# Design review: a minibinder for a Leptospira DUF4274 domain-containing protein

Target, the Leptospira DUF4274 domain-containing protein: MKNLPFPIDRLAFIEAYFSSSAFGPIQRNSFEELKNSLELHYALLEYDWDGGMKFVRWVAESPLCDLGTALVIYWKMCPSFYTQFQNEHEAKLEGENVRENFIFLKELESRILGKEFQSENIQYDPANDETNDCFLHDEETGKWKIPDLLKRPNQGKPFPQFAFFEDVYSTEEFRALFQKYESEERRINFSETTLV

Starting binder: FFFFFSVDGDGDDDDNNRRFHNALILHKIIRALERIVEILDFLERVEENPDDEDEGLHFKVFMAKKHKVRLIKRVKLLMKLL

Backbone model:
């Protein structure tokens, strides 16, 4: 078996509750069951950002948020869009949601520069992430520059890419655990619907 | 559709596990494609209403285009696992 970042049971839990396979929206109680920085990081990687910024803010505010996880958030927000705004008031002209995201981005940037995370064990390299469209747009017409430190890989161990887990997904152990957690997730969402 | 992941058989477990793996990957692909279609529909409506003053429209258009590119790349990566 490959050297997994967490047990197969936890992989199945995260796939059932936090990925596009989930039946309903991510519940706060489910989020609070993530046990460490590696689980939190994977949940963020599997998260569909069309679900909005609520989950992303939970991740960034968690004491389990690793520096590498914060870097993933920073770059997935496309900071090059926000360099056009001198401050939150200029961002507000685009919209209140844009103002809120500008504030969040700049606070996250400050925390990354200040190393204000309880762990720094996960490496993220924005230049070596094929899904990071925003890195290659370093030619900003911006009112501020993305700090060079955020453009380089932080210290830590790279998190495995999705293909690393492929062999696990074809095991009987994973299938049984995933089906168990999928049933639990669906029951929670049906219960939430009917209790209203 | 909901029974897709509730497959259980007394047959060959390797065959069931392979079918489950393929079903999981295919589900992820289908969800990504559905979101791409929703983004394309959104972008078309924006082009049809160029004077729309909806709050944050410039941001929504920018992020929708970025998300579409990311989803296309994700579909390509997932297709390699089938």
């Amino acid at each position: 078996m490959k050297n997994l970042p967490f047990p197969i049971d936890r992989l199945a839990f995260i796939e059932a509750y936090f990925s596009s396979s989930a039946f309903g929206p991510i519940q706060r109680n489910s989020f609070e069951e993530l046990k460490n920085s590696l689980e939190l990081h994977y949940a963020l990687l599997e998260y569909d950002w069309d679900g909005g910024m609520k989950f992303v803010r939970w991740v960034a505010e968690s004491p389990l948020c690793d520096l590498g996880t914060a870097l993933v958030i920073y770059w997935k927000m496309c900071p090059s869009f926000y360099t056009q705004f001198q401050n939150e008031h200029e961002a507000k002209l685009e919209g209140e949601n844009v103002r809120e995201n500008f504030i969040f981005l700049k606070e996250l940037e400050s925390r990354i520069l200040g190393k204000e995370f309880q762990s720094e064990n996960i490496q993220y390299d924005p230049a070596n992430d094929e899904t990071n469209d925003c890195f290659l747009h370093d030619e900003e017409t911006g009112k501020w520059k993305i700090p060079d430190l955020l453009k380089r890989p932080n210290q830590g161990k790279p998190f495995p890419q999705f293909a690393f887990f492929e062999d696990v997904y074809s095991t009987e152990e994973f299938r049984a655990l995933f089906q168990k957690y999928e049933s639990e997730e669906r029951r929670i969402n049906f219960s939430e619907t009917t209790l209203v | 559709f909901f029974f897709f992941f509730s497959v259980d058989g007394d047959g060959d477990d390797d065959d069931n596990n392979r079918r489950f793996h393929n079903a999981l990957i295919l589900h992820k692909i289908i969800r990504a494609l559905e979101r791409i279609v929703e983004i394309l529909d959104f972008l078309e409506r924006v082009e049809e209403n160029p004077d729309d003053e909806d709050e944050g429209l410039h941001f929504k258009v920018f992020m929708a285009k970025k998300h579409k590119v990311r989803l296309i790349k994700r579909v390509k990566l997932l297709m390699k696992l089938l």

All structures and binding outcomes here are computed predictions, not measurements.

1. The takeaway for N17Q, E55N, K66N and K73D is that predicted binding deteriorates sharply, so the starting design remains the baseline. There, binder N17 hydrogen-bonds to target R175, binder E55 to the target's E96 backbone, and both lysines meet target D133. K73D replaces a salt bridge with like charges, a plausible cause, though the variant has no reliable pose to confirm it.

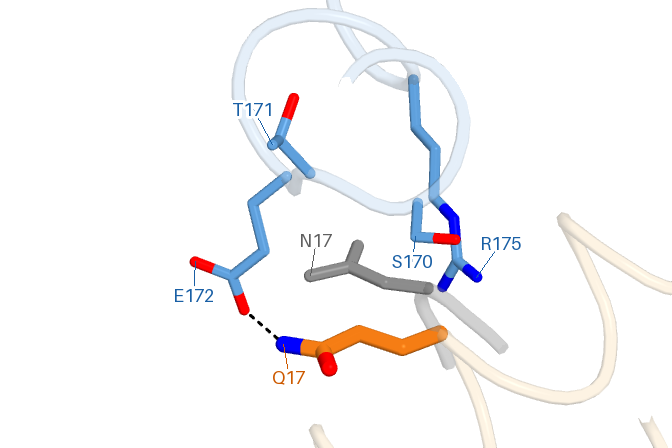
N17Q beside target S170, T171, E172 and R175, with the old side chain gray, the new one orange and target residues blue. Dashes in these pictures mark polar contacts in a single prediction; the text goes by what most predictions agree on, which may be fewer bonds.

2. Binding-wise, the F2D, F20D, F59Y and H67N variant is predicted to be severely impaired, and it is dropped. In the baseline, binder F20 rests against target F174, R175 and F178, a largely nonpolar patch that should suit aspartate poorly. The other substitutions alter contacts with target F23, F81 and D50, and without a credible complex the blame cannot be divided.

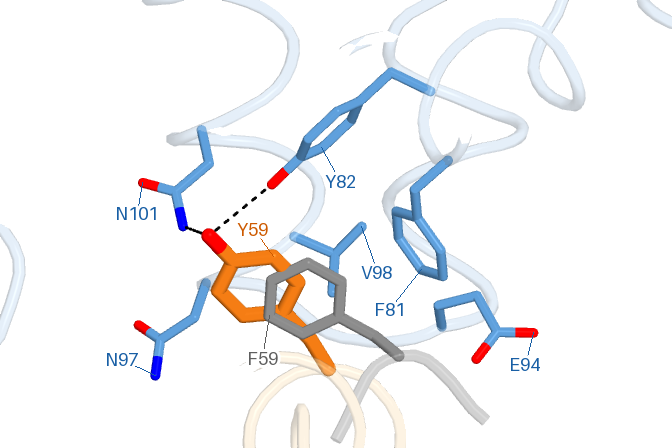
F59Y among target F81, Y82, E94, V98 and N101.

3. What D13S, N16S, V69A and L78V produce is far weaker predicted binding, and the baseline stands. Removing binder D13 from near target E172 should ease repulsion, but V69A and L78V shorten helix 2 side chains that touch target D133 and F162, respectively. Lost packing may outweigh that relief, although the variant's placement is uncertain.

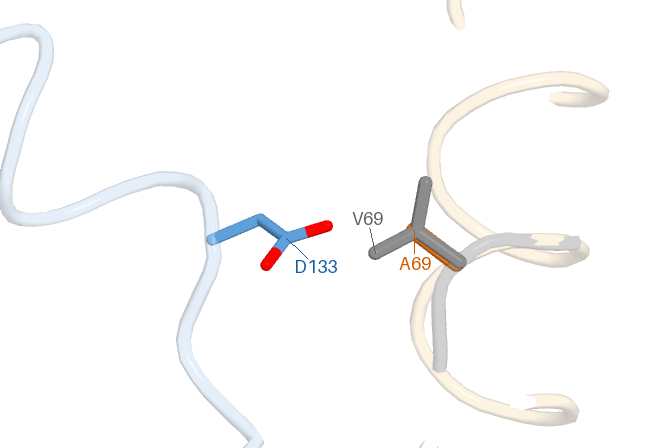
V69A near target D133, with the variant overlaid on the baseline pose.

4. R35N and K66Y render the modelled binder much less sticky toward the target, and neither is kept. In the baseline, binder R35 lies against target D50, and binder K66 against target C78, D133 and C134. No dependable pose emerges, perhaps because both substitutions remove positive charge beside an aspartate.

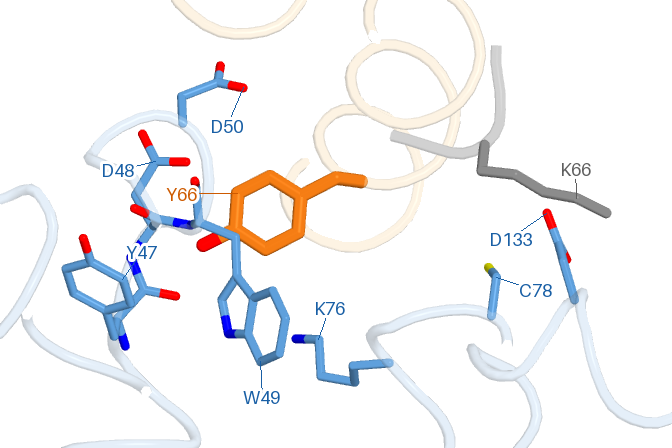
K66Y overlaid on the baseline pose, near target W49, D50, C78 and D133.

5. For F62Y, the takeaway is that predicted binding improves, and this becomes the baseline. The helix 2 ring keeps its contacts with target C78 and F81, while the added hydroxyl hydrogen-bonds to target D138. Binder K66 also gains a salt bridge to target D133. Tyrosine probably helps by adding a polar contact without sacrificing aromatic packing.

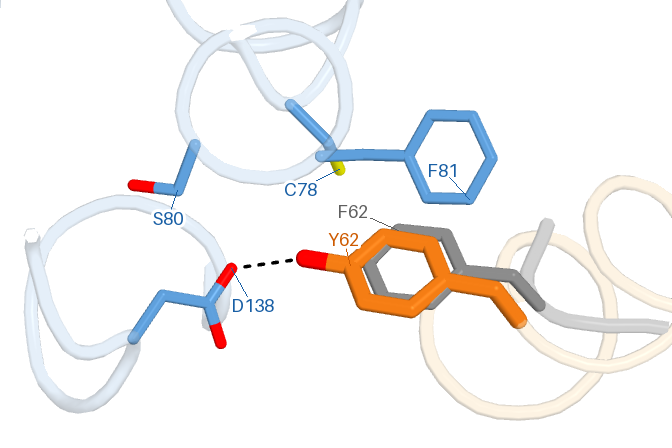
F62Y beside target C78, S80, F81 and D138.

6. In predicted binding, the K28E and K66R variant is badly impaired and goes no further. Binder K28, on helix 1, forms salt bridges with target E15 and E46, which would likely repel glutamate. K66R preserves the charge facing target D133 and D138 and looks milder, but it is not tested alone and the variant cannot be placed reliably.

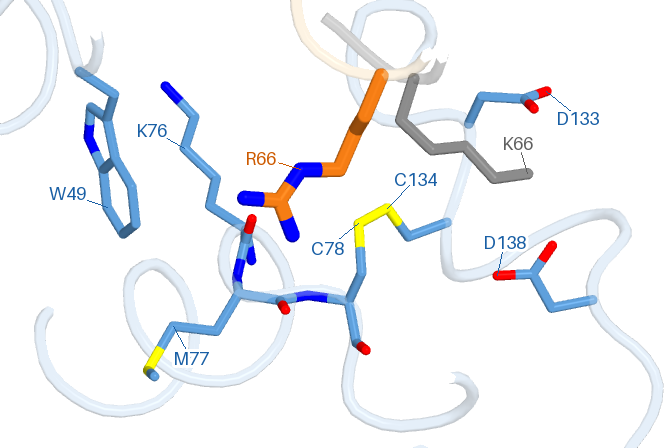
K66R overlaid on the baseline pose, near target C78, D133, C134 and D138.

7. What F20Y produces is much weaker predicted binding, so phenylalanine stays. Binder F20 contacts target F174, R175 and F178, whereas tyrosine retains only R175. Nearby, binder N17 loses touch with target T171 and E172. The same hydroxyl addition that helps at binder position 62 seems to fit poorly against this aromatic patch.

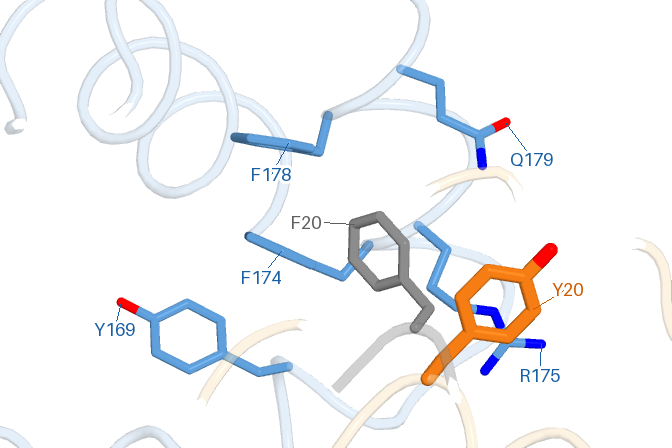
F20Y among target Y169, F174, R175 and F178.

8. F2P and F4H leave the modelled binder about as sticky as before and are not adopted. In the N-terminal loop, proline reaches target R186, where binder F2 has no stable contact. Binder H4 settles against target E182 and R186, which F4 only grazes. These extra contacts apparently count for little.

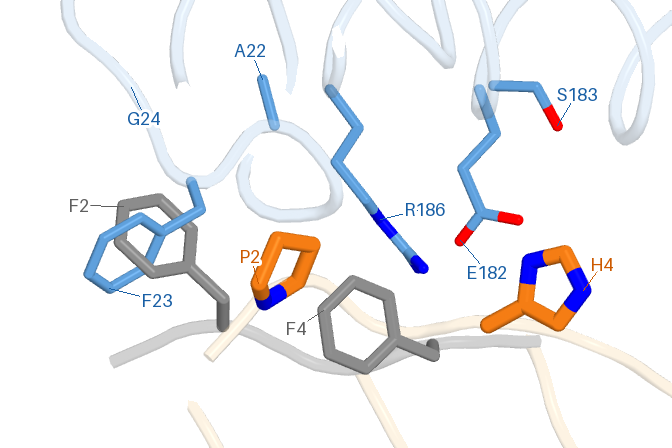
F4H and F2P near target F23, E182 and R186.

9. The takeaway for F1M, F2P, G56D and F59E is that predicted binding improves, and all four enter the baseline. Binder D56 keeps glycine's backbone hydrogen bond to target E94 and adds bonds to the target's N97 side chain and E96–V98 backbone. Aspartate is well suited to accepting such bonds from backbone amides. Binder E59 gives up target E94 but still lies against F81 and V98, and now hydrogen-bonds to target Y82 and N101. Binder M1 and P2 hardly engage, so the new polar network is the likelier source of the gain, though no substitution is isolated.

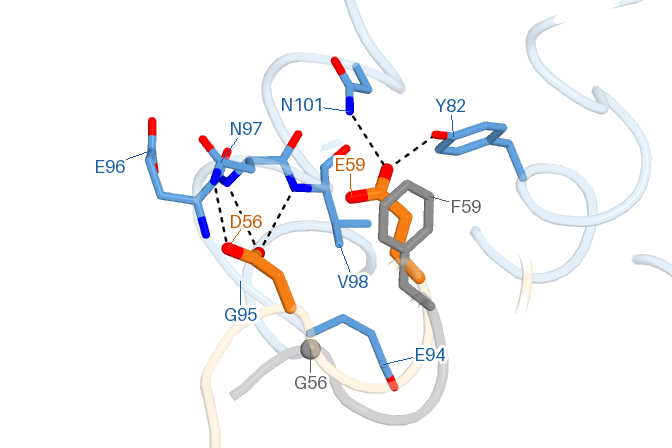
F59E and G56D beside target Y82, E94, N97, V98 and N101.

10. Binding-wise, the F4H and L81Q variant is predicted to be essentially unchanged, and the baseline stays. Binder L81 sits against target F162, A163 and E166, while glutamine merely brushes F162 and E166. Binder H4 finds no lasting partner. Close packing at this end of helix 2 appears dispensable.

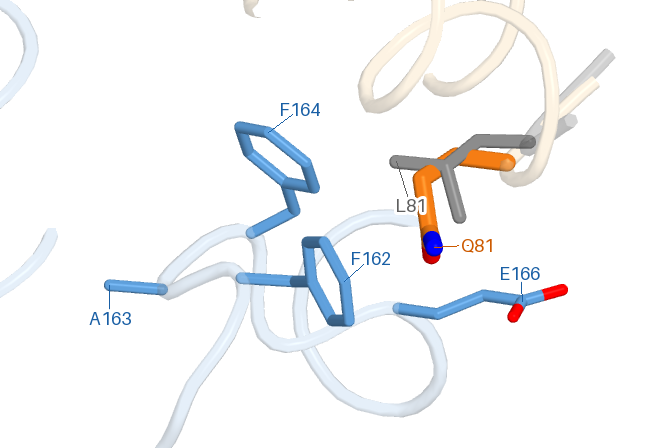
L81Q near target F162, A163 and E166.

11. What F4L, R35E, D56F and L81I produce is far weaker predicted binding, and the set is discarded. Phenylalanine cannot make the side-chain hydrogen bonds of binder D56, and R35E puts an acid beside target D50. Either could explain the loss, but there is no trustworthy pose to distinguish them.

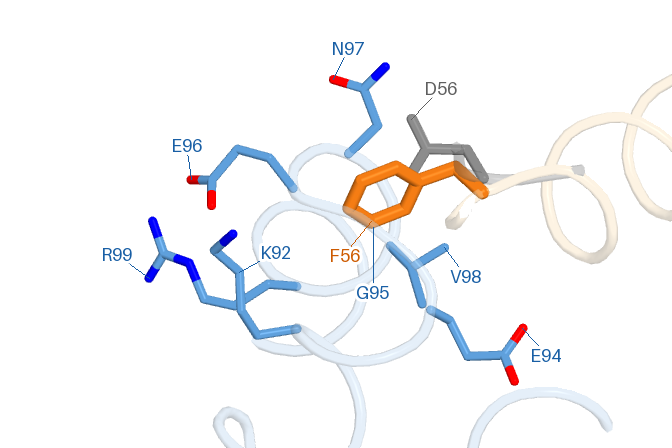
D56F overlaid on the baseline pose, near target E94, G95, E96, N97 and V98.

12. F3I, R70L, L77F and L81T render the modelled binder much less sticky and are rejected. Binder R70 hydrogen-bonds to the target's K76 backbone, while leucine only touches target T131. Binder position 77 shifts from target E130 to F162 and A163, as binder positions 25 and 81 lose contact with F162. The larger ring may disturb that packing, though the causes are entangled.

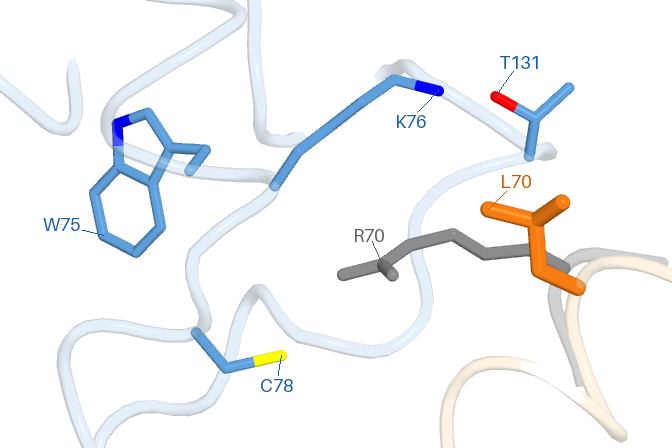
R70L near target W75, K76, C78 and T131.

13. For M63L, the takeaway is that predicted binding holds steady, and methionine is retained. Binder M63 spans target M77, C78, F81 and Y82, whereas the shorter, branched leucine reaches only C78. The thinner contacts would suggest a loss, so they do not explain this result.

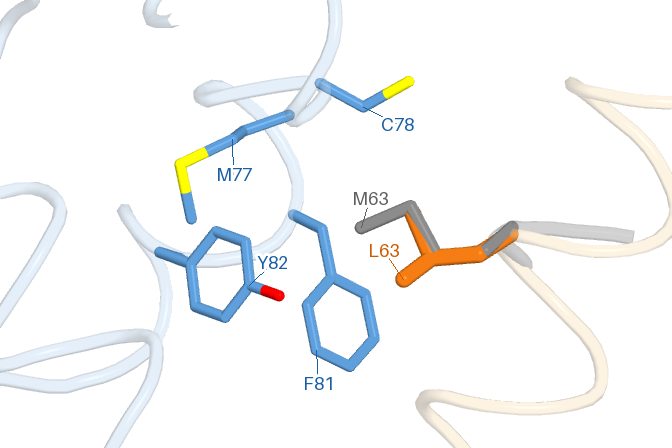
M63L beside target M77, C78, F81 and Y82.

14. In predicted binding, the H21A and R70E variant is improved, and it becomes the baseline. Binder A21 keeps contact with target Y169 and S170 but releases E166. Binder E70 trades arginine's bond to the target's K76 backbone for a salt bridge with that lysine, lies along target T131–D133 and hydrogen-bonds to the D133 backbone. Removing a positive charge beside target K76 may help, but so may the smaller residue at binder position 21.

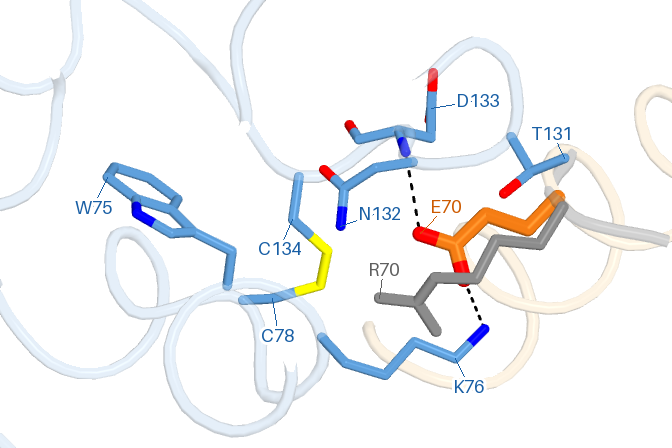
R70E among target K76, T131, N132 and D133.

15. What N17L, K28S, E59P and M63A produce is far weaker predicted binding, and none is carried forward. They remove side chains that bond to target R175, E15, E46, Y82 and N101, and trim the packing against target F81. Proline may also distort helix 2. With no well-defined complex, any of these could be responsible.

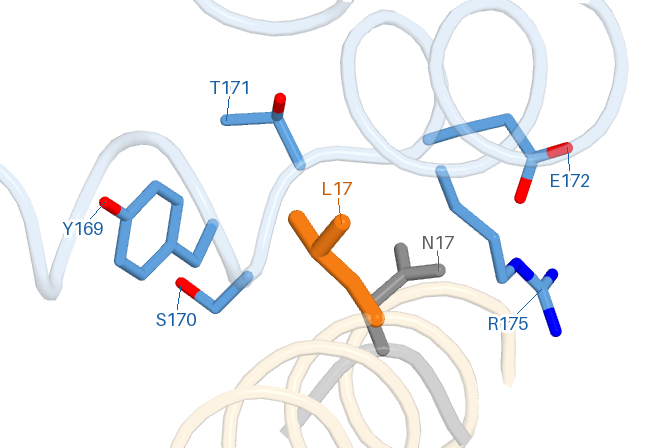
N17L overlaid on the baseline pose, near target S170, T171, E172 and R175.

16. F4L and R31T make the modelled binder neither noticeably more nor less sticky, leaving the baseline in place. Leucine loses the contacts of binder F4 with target F23 and R186. Threonine still touches target S20, suggesting that binder position 31 needs neither arginine's length nor its charge.

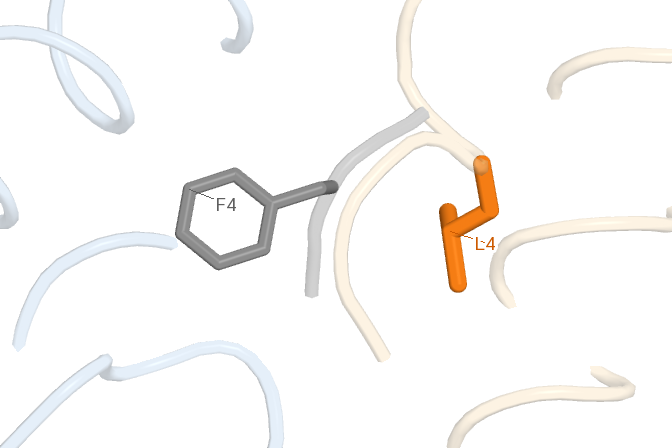
F4L, with the old binder overlaid on the new pose and no target residue close enough to draw.

17. The takeaway for F4L and D12E is that predicted binding holds steady, and neither is adopted. Binder position 12 makes no persistent contact with either acid. The N-terminal loop lets go of target S21, F23, F178 and R186 at no evident cost, again suggesting a minor role.

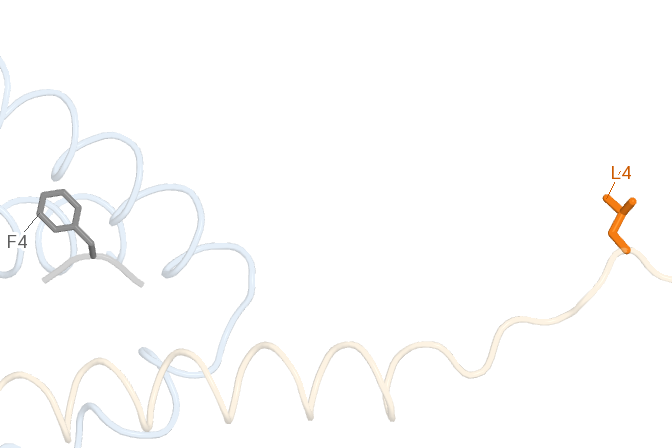
F4L, with the baseline binder superimposed on the new pose and no target residue near enough to show.

18. Binding-wise, the E70S variant is predicted to be about unchanged, so glutamate stays. Serine loses the salt bridge to target K76 and hydrogen-bonds to the target's T131 backbone instead. That bridge therefore looks unnecessary, and the gain in step 14 may owe more to removing arginine or to H21A.

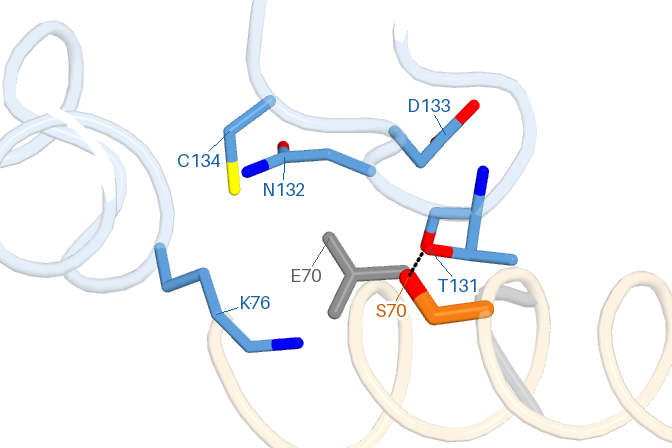
E70S near target K76, T131, N132 and D133.

The best design is the baseline from step 14. It carries F1M, F2P, H21A, G56D, F59E, F62Y and R70E, and is predicted to bind far better than the start, with a confidently modelled interface.

Final binder: MPFFFSVDGDGDDDDNNRRFANALILHKIIRALERIVEILDFLERVEENPDDEDEDLHEKVYMAKKHKVELIKRVKLLMKLL

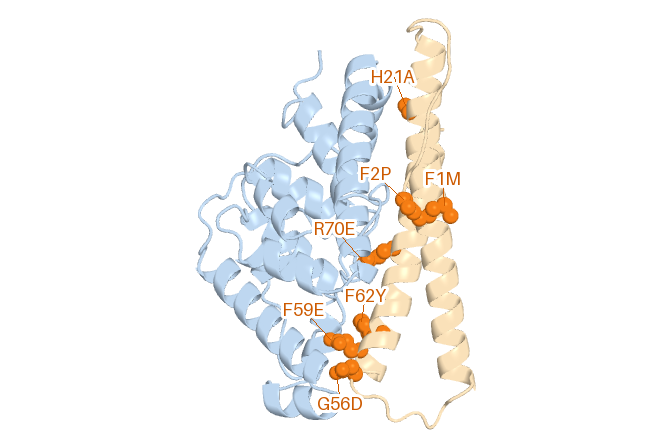
The final complex, with the target pale blue, the binder pale orange and side chains that differ from the start as orange spheres.

Against this target, the predictions favor phenylalanine at binder position 20, facing target F174 and F178, and tyrosine at 62, against target C78 and F81. Single substitutions support both, although the tyrosine's bond to target D138 is absent from the final model. On grouped evidence, they also favor aspartate at 56 and glutamate at 59 as hydrogen-bond acceptors for the target's E96–V98 backbone, Y82 and N101. Alanine at 21 does well alongside glutamate or serine at 70.

The models also favor keeping binder K28, R35, K66 and K73 positive, opposite target E15, E46, D48, D50 and D133, though none is tested alone. The binder's N-terminal loop and positions 12, 31, 63 and 81 tolerate some change. The substitutions to avoid are those that add polarity at position 20 and, less certainly, those that remove or reverse these positive charges or strip the hydrogen-bonding side chains from 56 and 59.